Substitutions in a nanobody against the UPF0758 protein CT0611

A tryptophan, set in a strand among loops rich in charged residues, marks this site on the UPF0758 protein CT0611 from Chlorobaculum tepidum. The binder is a nanobody (VHH). All structures and binding outcomes described here come from computation, not from measurement.

Target sequence: MNLKVKGARDVFEYMKGRIPDETKEHLFVLFLSTKNQILRHETITIGTLTASLIHPREIFKAAIRESAHSIILVHNHPSGDVQPSNADKQVTSILKKAGDLLQIELLDHVIVGNNDWFSFRDHALL

Starting nanobody: QVQLQESGGGLVQPGSSLRLSCAASGFTFSQYHMYWVRQAPGKGPEWVSSINPSGSYTYYATSVKGRFSISRDNPSKTLYLQMNSLRPEDSAVYYCAKAWEHDSGTYSRGQGTQVTVSS

Predicted complex (target, then binder):
Amino acid sequence: MNLKVKGARDVFEYMKGRIPDETKEHLFVLFLSTKNQILRHETITIGTLTASLIHPREIFKAAIRESAHSIILVHNHPSGDVQPSNADKQVTSILKKAGDLLQIELLDHVIVGNNDWFSFRDHALL
Amino acid sequence: QVQLQESGGGLVQPGSSLRLSCAASGFTFSQYHMYWVRQAPGKGPEWVSSINPSGSYTYYATSVKGRFSISRDNPSKTLYLQMNSLRPEDSAVYYCAKAWEHDSGTYSRGQGTQVTVSS
Repeated sequence: MNLKVKGARDVFEYMKGRIPDETKEHLFVLFLSTKNQILRHETITIGTLTASLIHPREIFKAAIRESAHSIILVHNHPSGDVQPSNADKQVTSILKKAGDLLQIELLDHVIVGNNDWFSFRDHALL
Repeated sequence: QVQLQESGGGLVQPGSSLRLSCAASGFTFSQYHMYWVRQAPGKGPEWVSSINPSGSYTYYATSVKGRFSISRDNPSKTLYLQMNSLRPEDSAVYYCAKAWEHDSGTYSRGQGTQVTVSS
């Protein structure tokens, strides 16, 4: 997997065909190289996202194990509405702070729907 | 080189309408989300609205939903913002912007157009 992420559109294109059951919410993390190439992705949760179910130590343990330089969060909304929820914002804030401390930057959080995406970075939420 | 030029601002009374335009060049306009951001004096930038590449999905900040309408014309590489029922708190410089690119670490926007709503 050598896909380079230049922006949120590349994340959306990468996730096509990689969401096992599009009728359920999934949260993924992408682990990136120093050249913003996707090393791999990992499923974090399946089902309704809540901040209490996110464990930064497990995400960043995986990031360190992968030798990731940075990470991107990806989250699907089965409804097709890509507007972020309050829970989406809370999860993003927690992981941004953890990444800043560990110097493994959270570059973006991209919400994907059927034919569109929403980038936290593009909307100044990150 | 990316170039974005906003126009259509002005001084108007509360309740008035304005239509902003943004002429784009230097990139493949039809492939990018475009958005409007505004900035009032002494405040940070505030996202107002966004539109996907085809124009089929539009999104609005709560403060403008129902009053503002974003659109795009891909053949002419032009982004629009129709602003109805303007309020004094809508006064700001309005910028059009293209999606963030991680390689450059930059956010491309134009010089902005001033909107002032006062009696």

Residues are numbered sequentially along each chain, not by an antibody scheme. Each variant is made from the best design so far, called the reference, and is compared with it.

1. What happens when His102, in the binder's CDR3, changes to Ile? The variant scores about level with the reference, which stays. His102 lies against the target's Lys6 and Leu107, while Ile lies against Val5, Lys6 and Asn36. Both make a backbone-to-backbone hydrogen bond with Lys6. Next door, binder Asp103 loses its salt bridge with target Lys4, so the new packing may just balance what is given up.

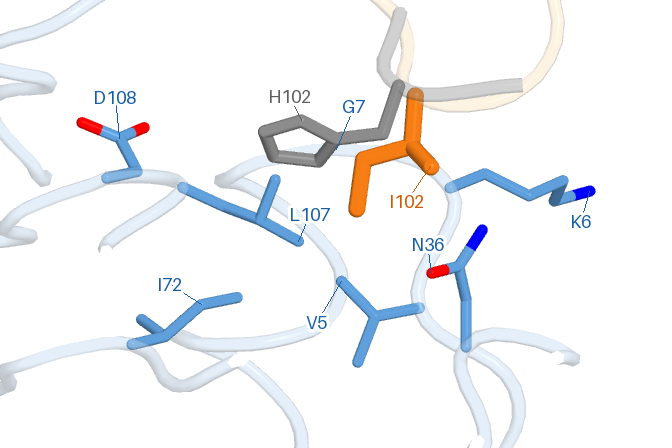
His102 to Ile, with the old side chain in gray, the new one in orange, and target residues including Val5, Lys6, Asn36 and Leu107 in blue. In every panel, a dashed line is a polar contact in that particular model; some don't hold up in repeat predictions, and the text doesn't count them.

2. How does Tyr57 to Arg, in CDR2, fare? The modelled interaction is essentially unchanged, and Tyr57 is retained. Tyr rests on the target's Asp116, whereas Arg only grazes Gly80, Asp81 and Asp116, forming a salt bridge with neither aspartate. Among other shifts, a hydrogen bond to Asp116 passes from binder Tyr59 to binder Asn52. Merely placing a positive charge near these acids seems to add little.

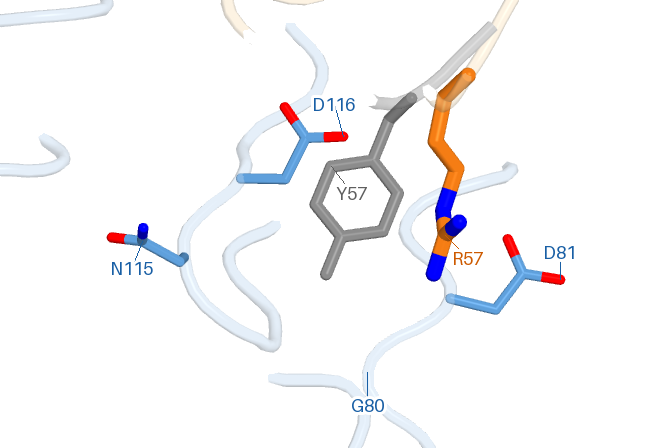
Tyr57 to Arg, beside the target's Gly80, Asp81, Asn115 and Asp116.

3. What does His102 to Trp do in CDR3? It underperforms in silico and is dropped. Trp keeps the backbone bond to target Lys6 and leaves Leu107 to spread across Val5, Lys6, Gly7, Val11, Ile72 and Asp108. This broader contact does not itself explain the decline. One possibility is that the bulky ring crowds the pocket, or covers the charge of Asp108 without giving it a hydrogen bond.

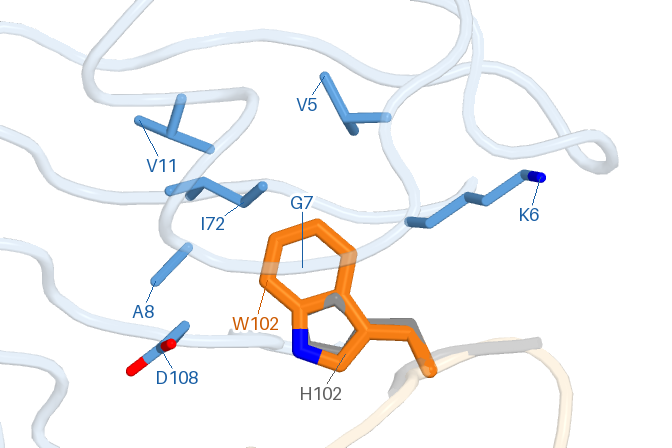
His102 to Trp, among target residues including Val5, Lys6, Val11, Ile72 and Asp108.

4. And His102 to Tyr, at the same position? This variant scores far above the reference and takes its place. Tyr keeps the backbone bond that His makes with target Lys6, and its ring settles against Val5, Lys6, Gly7, Ile72 and Asp108. It also hydrogen bonds to the target's Asp108 and to the backbone of Ala8. Trp covers much the same surface without those bonds, so the gain probably comes from a ring that delivers a hydroxyl to these polar partners. Elsewhere, binder Tyr32 now meets target Arg9, and binder Tyr59 trades target Val82 and Asp116 for Phe118.

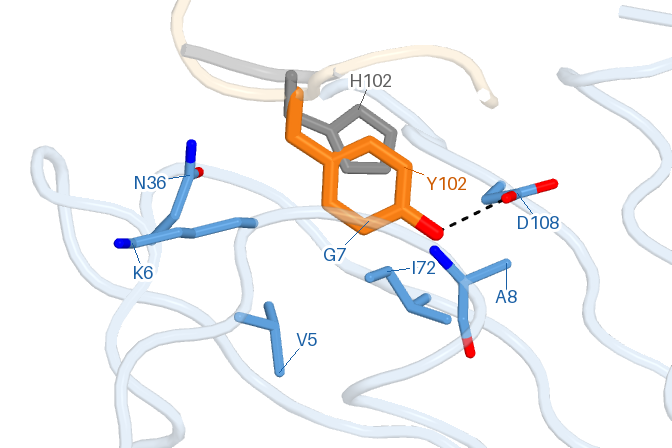
His102 to Tyr, with target residues including Lys6, Gly7, Ala8, Ile72 and Asp108.

5. What comes of Gln31 to Ser, in CDR1? The calculation has no real preference, so Gln31 stays. In the current reference, Gln lies along Arg9, on a target helix, and hydrogen bonds to it through both side chain and backbone. Ser keeps only the backbone bond, while binder Tyr107 gains contact with target Asp122. The Gln side chain appears to contribute little.

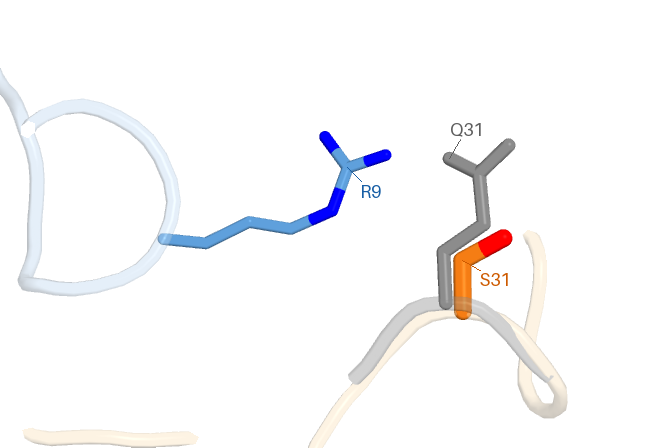
Gln31 to Ser, next to the target's Arg9.

6. How do Tyr35 to Asn in CDR1 and Tyr102 to Leu in CDR3 perform together? The modelled interaction gets much weaker, and neither is kept. Tyr35 touches and hydrogen bonds to target Asp122, which the shorter Asn hardly reaches. Leu102 sits against the target's Val5, Lys6, Asn36 and Leu107 and holds the backbone bond to Lys6, but has no hydroxyl for Ala8 and Asp108. Binder Gln31 also loses its hydrogen bonds to target Arg9. Removing Tyr102 is a plausible cause, though this variant cannot separate the two substitutions.

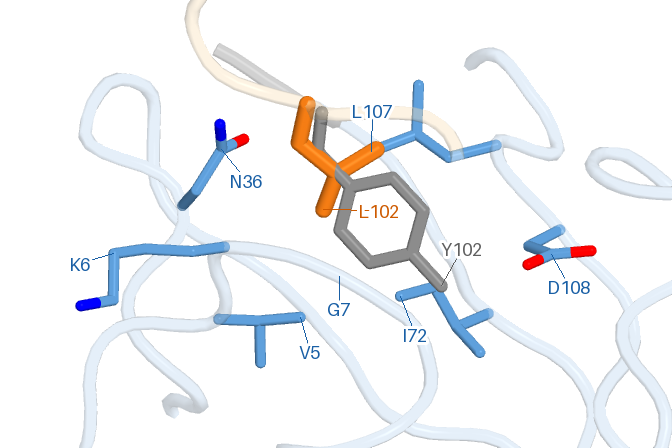
Tyr102 to Leu, with target residues including Val5, Lys6, Asn36, Leu107 and Asp108.

7. Where does Gln31 to Asn leave the design? It is about as likely to bind as before, by the model, and the reference stands. The shorter amide gives up the side-chain hydrogen bond to target Arg9 but still touches that residue and keeps the backbone bond. As with Ser, the neutral side-chain bond looks dispensable.

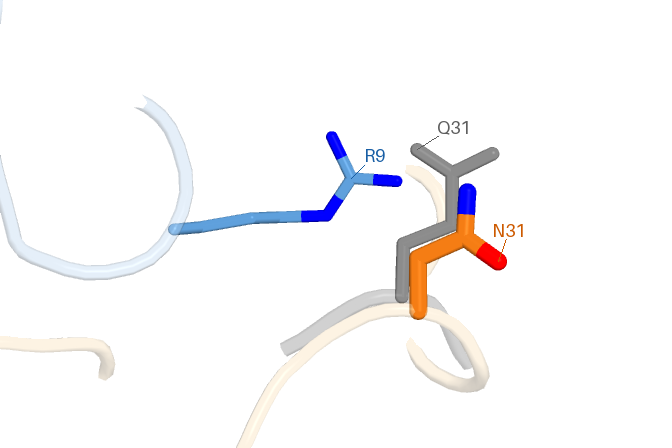
Gln31 to Asn, alongside the target's Arg9.

8. What about Gln31 to Asp in CDR1, combined with Ala99 to Glu in CDR3? The pair outperforms the reference in silico, and both substitutions are carried forward. Asp31 keeps the packing and backbone bond with target Arg9 and replaces a neutral hydrogen bond with a salt bridge. Ala99 only brushes target Asp122, whereas Glu reaches Gly7 and hydrogen bonds to the backbone of Ala8. There are possible costs, since Glu99 brings a like charge near Asp122 and binder Asn52 lets go of target Asp116. The new polar contacts presumably outweigh these, but neither substitution can be credited alone.

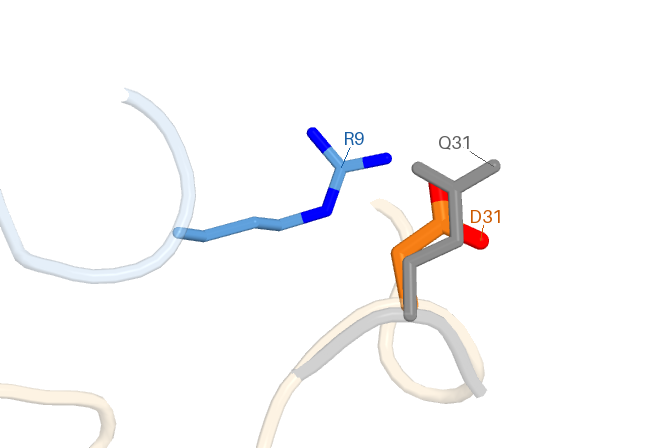
Gln31 to Asp, shown with the target's Arg9.

9. How does Tyr35 to Gln, in CDR1, compare? It scores neither clearly above nor below the reference and is not adopted. Tyr hydrogen bonds to target Asp122 and lies against it and His123, while Gln makes only faint contact with Asp122. Other contacts rearrange: binder Ser50 loses its bond to His123, but binder Trp47, Asn52 and Tyr59 pick up target Ala124, Asp116 and Phe118, respectively. These gains may offset the loss of the ring.

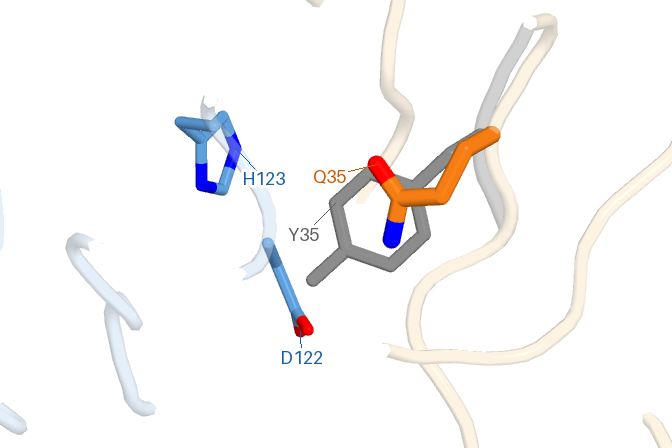
Tyr35 to Gln, near the target's Asp122 and His123.

10. What is the effect of Asp31 to Glu? The modelled interaction holds steady, and Asp31 remains. Both acids make the same salt bridge, backbone bond and packing contact with target Arg9, which suggests that their length matters little. Binder Ser50 loses its hydrogen bond to target His123, and binder Pro53 moves off target Trp117, at no evident cost.

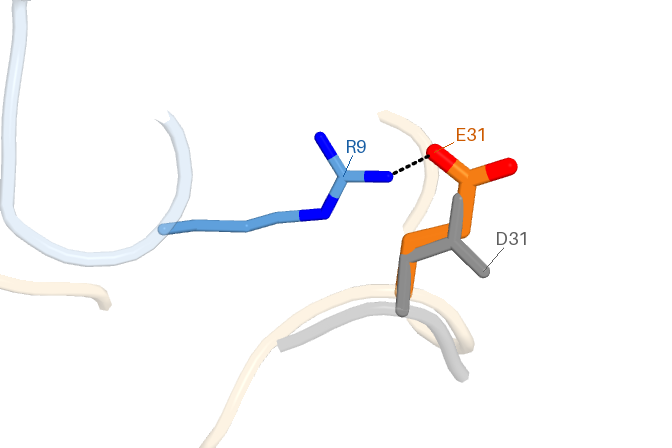
Asp31 to Glu, beside the target's Arg9.

11. What follows from Tyr35 to His? The calculation favors this variant, which becomes the reference. His still rests on target Asp122, but lacks Tyr's hydrogen bond to it and the contact with His123. As with Gln, the binder's framework residue Trp47 reaches target Ala124, binder Asn52 bonds to target Asp116, and binder Tyr59 meets target Phe118. A reasonable inference is that the smaller ring lets these residues settle while keeping a hold on Asp122 that Gln lacks.

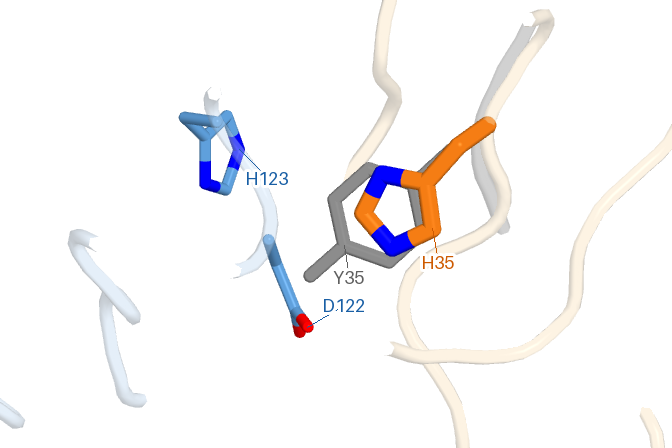
Tyr35 to His, with the target's Asp122 and His123.

12. How does the design respond to Asp103 to Tyr, in CDR3? It performs much the same in silico, so Asp103 is kept. Asp forms a salt bridge with target Lys4 and a hydrogen bond with Asn36, whereas Tyr merely skims Asn36. Meanwhile, binder Tyr102 gains contact with target Ala8 and Val11, binder Tyr57 meets target Gln83, and binder Glu99 is no longer close to target Asp122. Either these shifts compensate or the salt bridge is worth little.

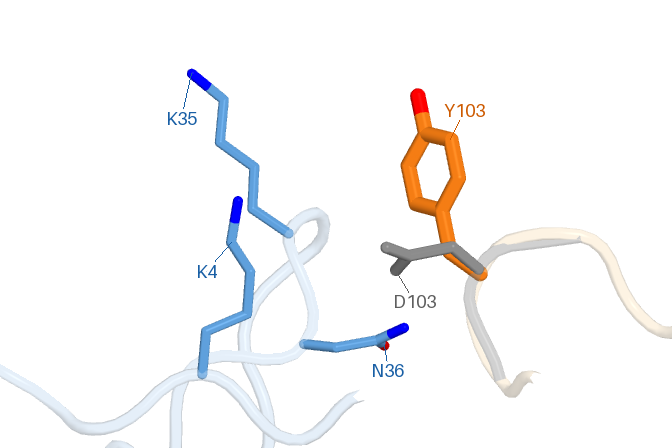
Asp103 to Tyr, near the target's Lys4, Lys35 and Asn36.

13. What does His35 to Lys bring to CDR1? By the model, this variant is far less likely to bind, and His35 stays. Lys touches target Asp122 as His does, yet forms no salt bridge despite its opposite charge. Binder Trp47 loses target Ala124 and binder Tyr59 loses target Gln83, although Tyr59 gains a bond to target Asp116. The contacts explain the size of the drop only in part. Enclosing a charged amine without a well-placed partner may be costly.

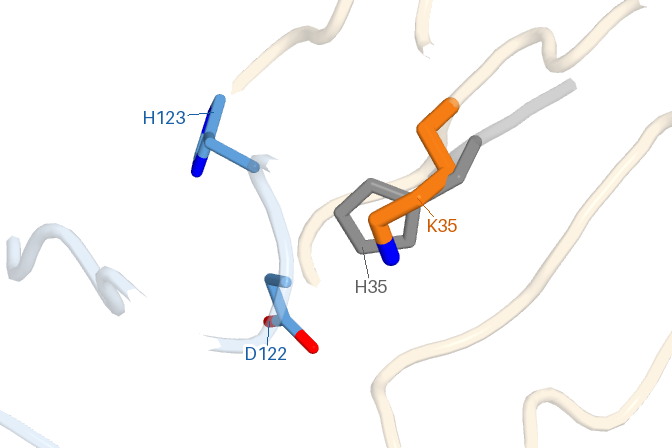
His35 to Lys, next to the target's Asp122 and His123.

14. How does Tyr102 to Asn, in CDR3, turn out? It is strongly disfavored by the calculation, and the reference keeps Tyr102. The model cannot place this variant reliably on the target, so its contacts cannot be described. Asn is probably too short to reproduce Tyr's packing against target Ile72 and its hydrogen bonds to Ala8 and Asp108.

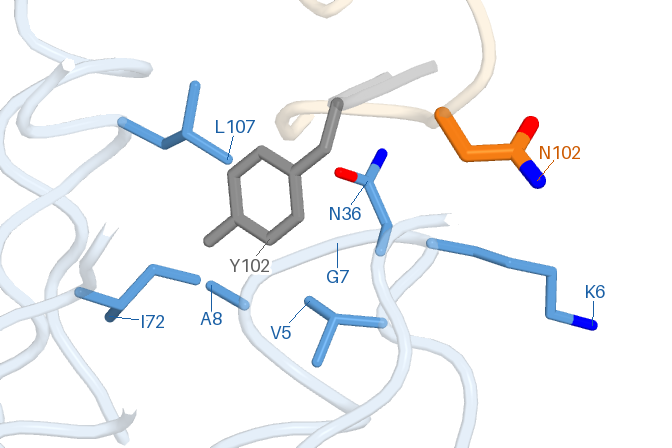
Tyr102 to Asn, with target residues including Val5, Lys6, Ala8, Ile72 and Leu107.

The best design overall is variant 11, which carries Gln31 to Asp, Tyr35 to His, Ala99 to Glu and His102 to Tyr. It scores far above the starting nanobody, and its interface is predicted with confidence.

Final nanobody: QVQLQESGGGLVQPGSSLRLSCAASGFTFSDYHMHWVRQAPGKGPEWVSSINPSGSYTYYATSVKGRFSISRDNPSKTLYLQMNSLRPEDSAVYYCAKEWEYDSGTYSRGQGTQVTVSS

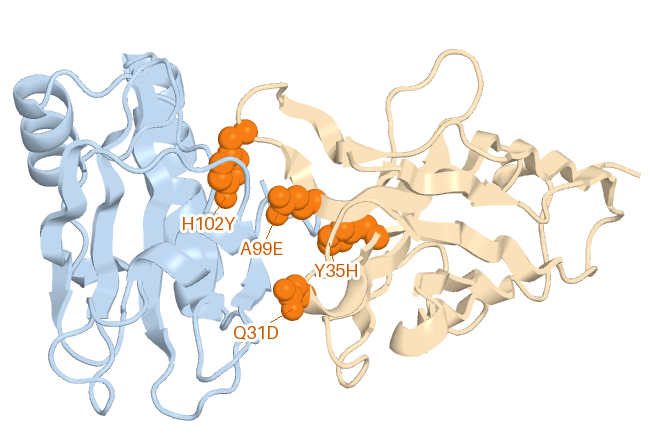
The whole final complex, with the target in pale blue, the binder in pale orange, and the side chains that differ from the start as orange spheres.

What, then, does this target want from a binder? Above all, the predictions favor Tyr at binder position 102, with its backbone paired to target Lys6, its ring against Val5, Gly7 and Ile72, and its hydroxyl bonded to Ala8 and Asp108. At binder position 35 they favor the compact ring of His against target Asp122. They also favor acids at binder positions 31 and 99, tested as a pair, with either Asp or Glu at 31 facing target Arg9. Binder His33 on target Asp116 and Trp117, and binder Trp100 on target Arg121 and Asp122, support the modelled interface but are never varied.

Binder positions 57 and 103 tolerate the substitutions tried without benefiting. The predictions argue against Lys at 35, Trp or Asn at 102, and Asn35 combined with Leu102. On this surface, a side chain of suitable size with well-placed polar groups appears to count for more than added bulk or a nearby opposite charge.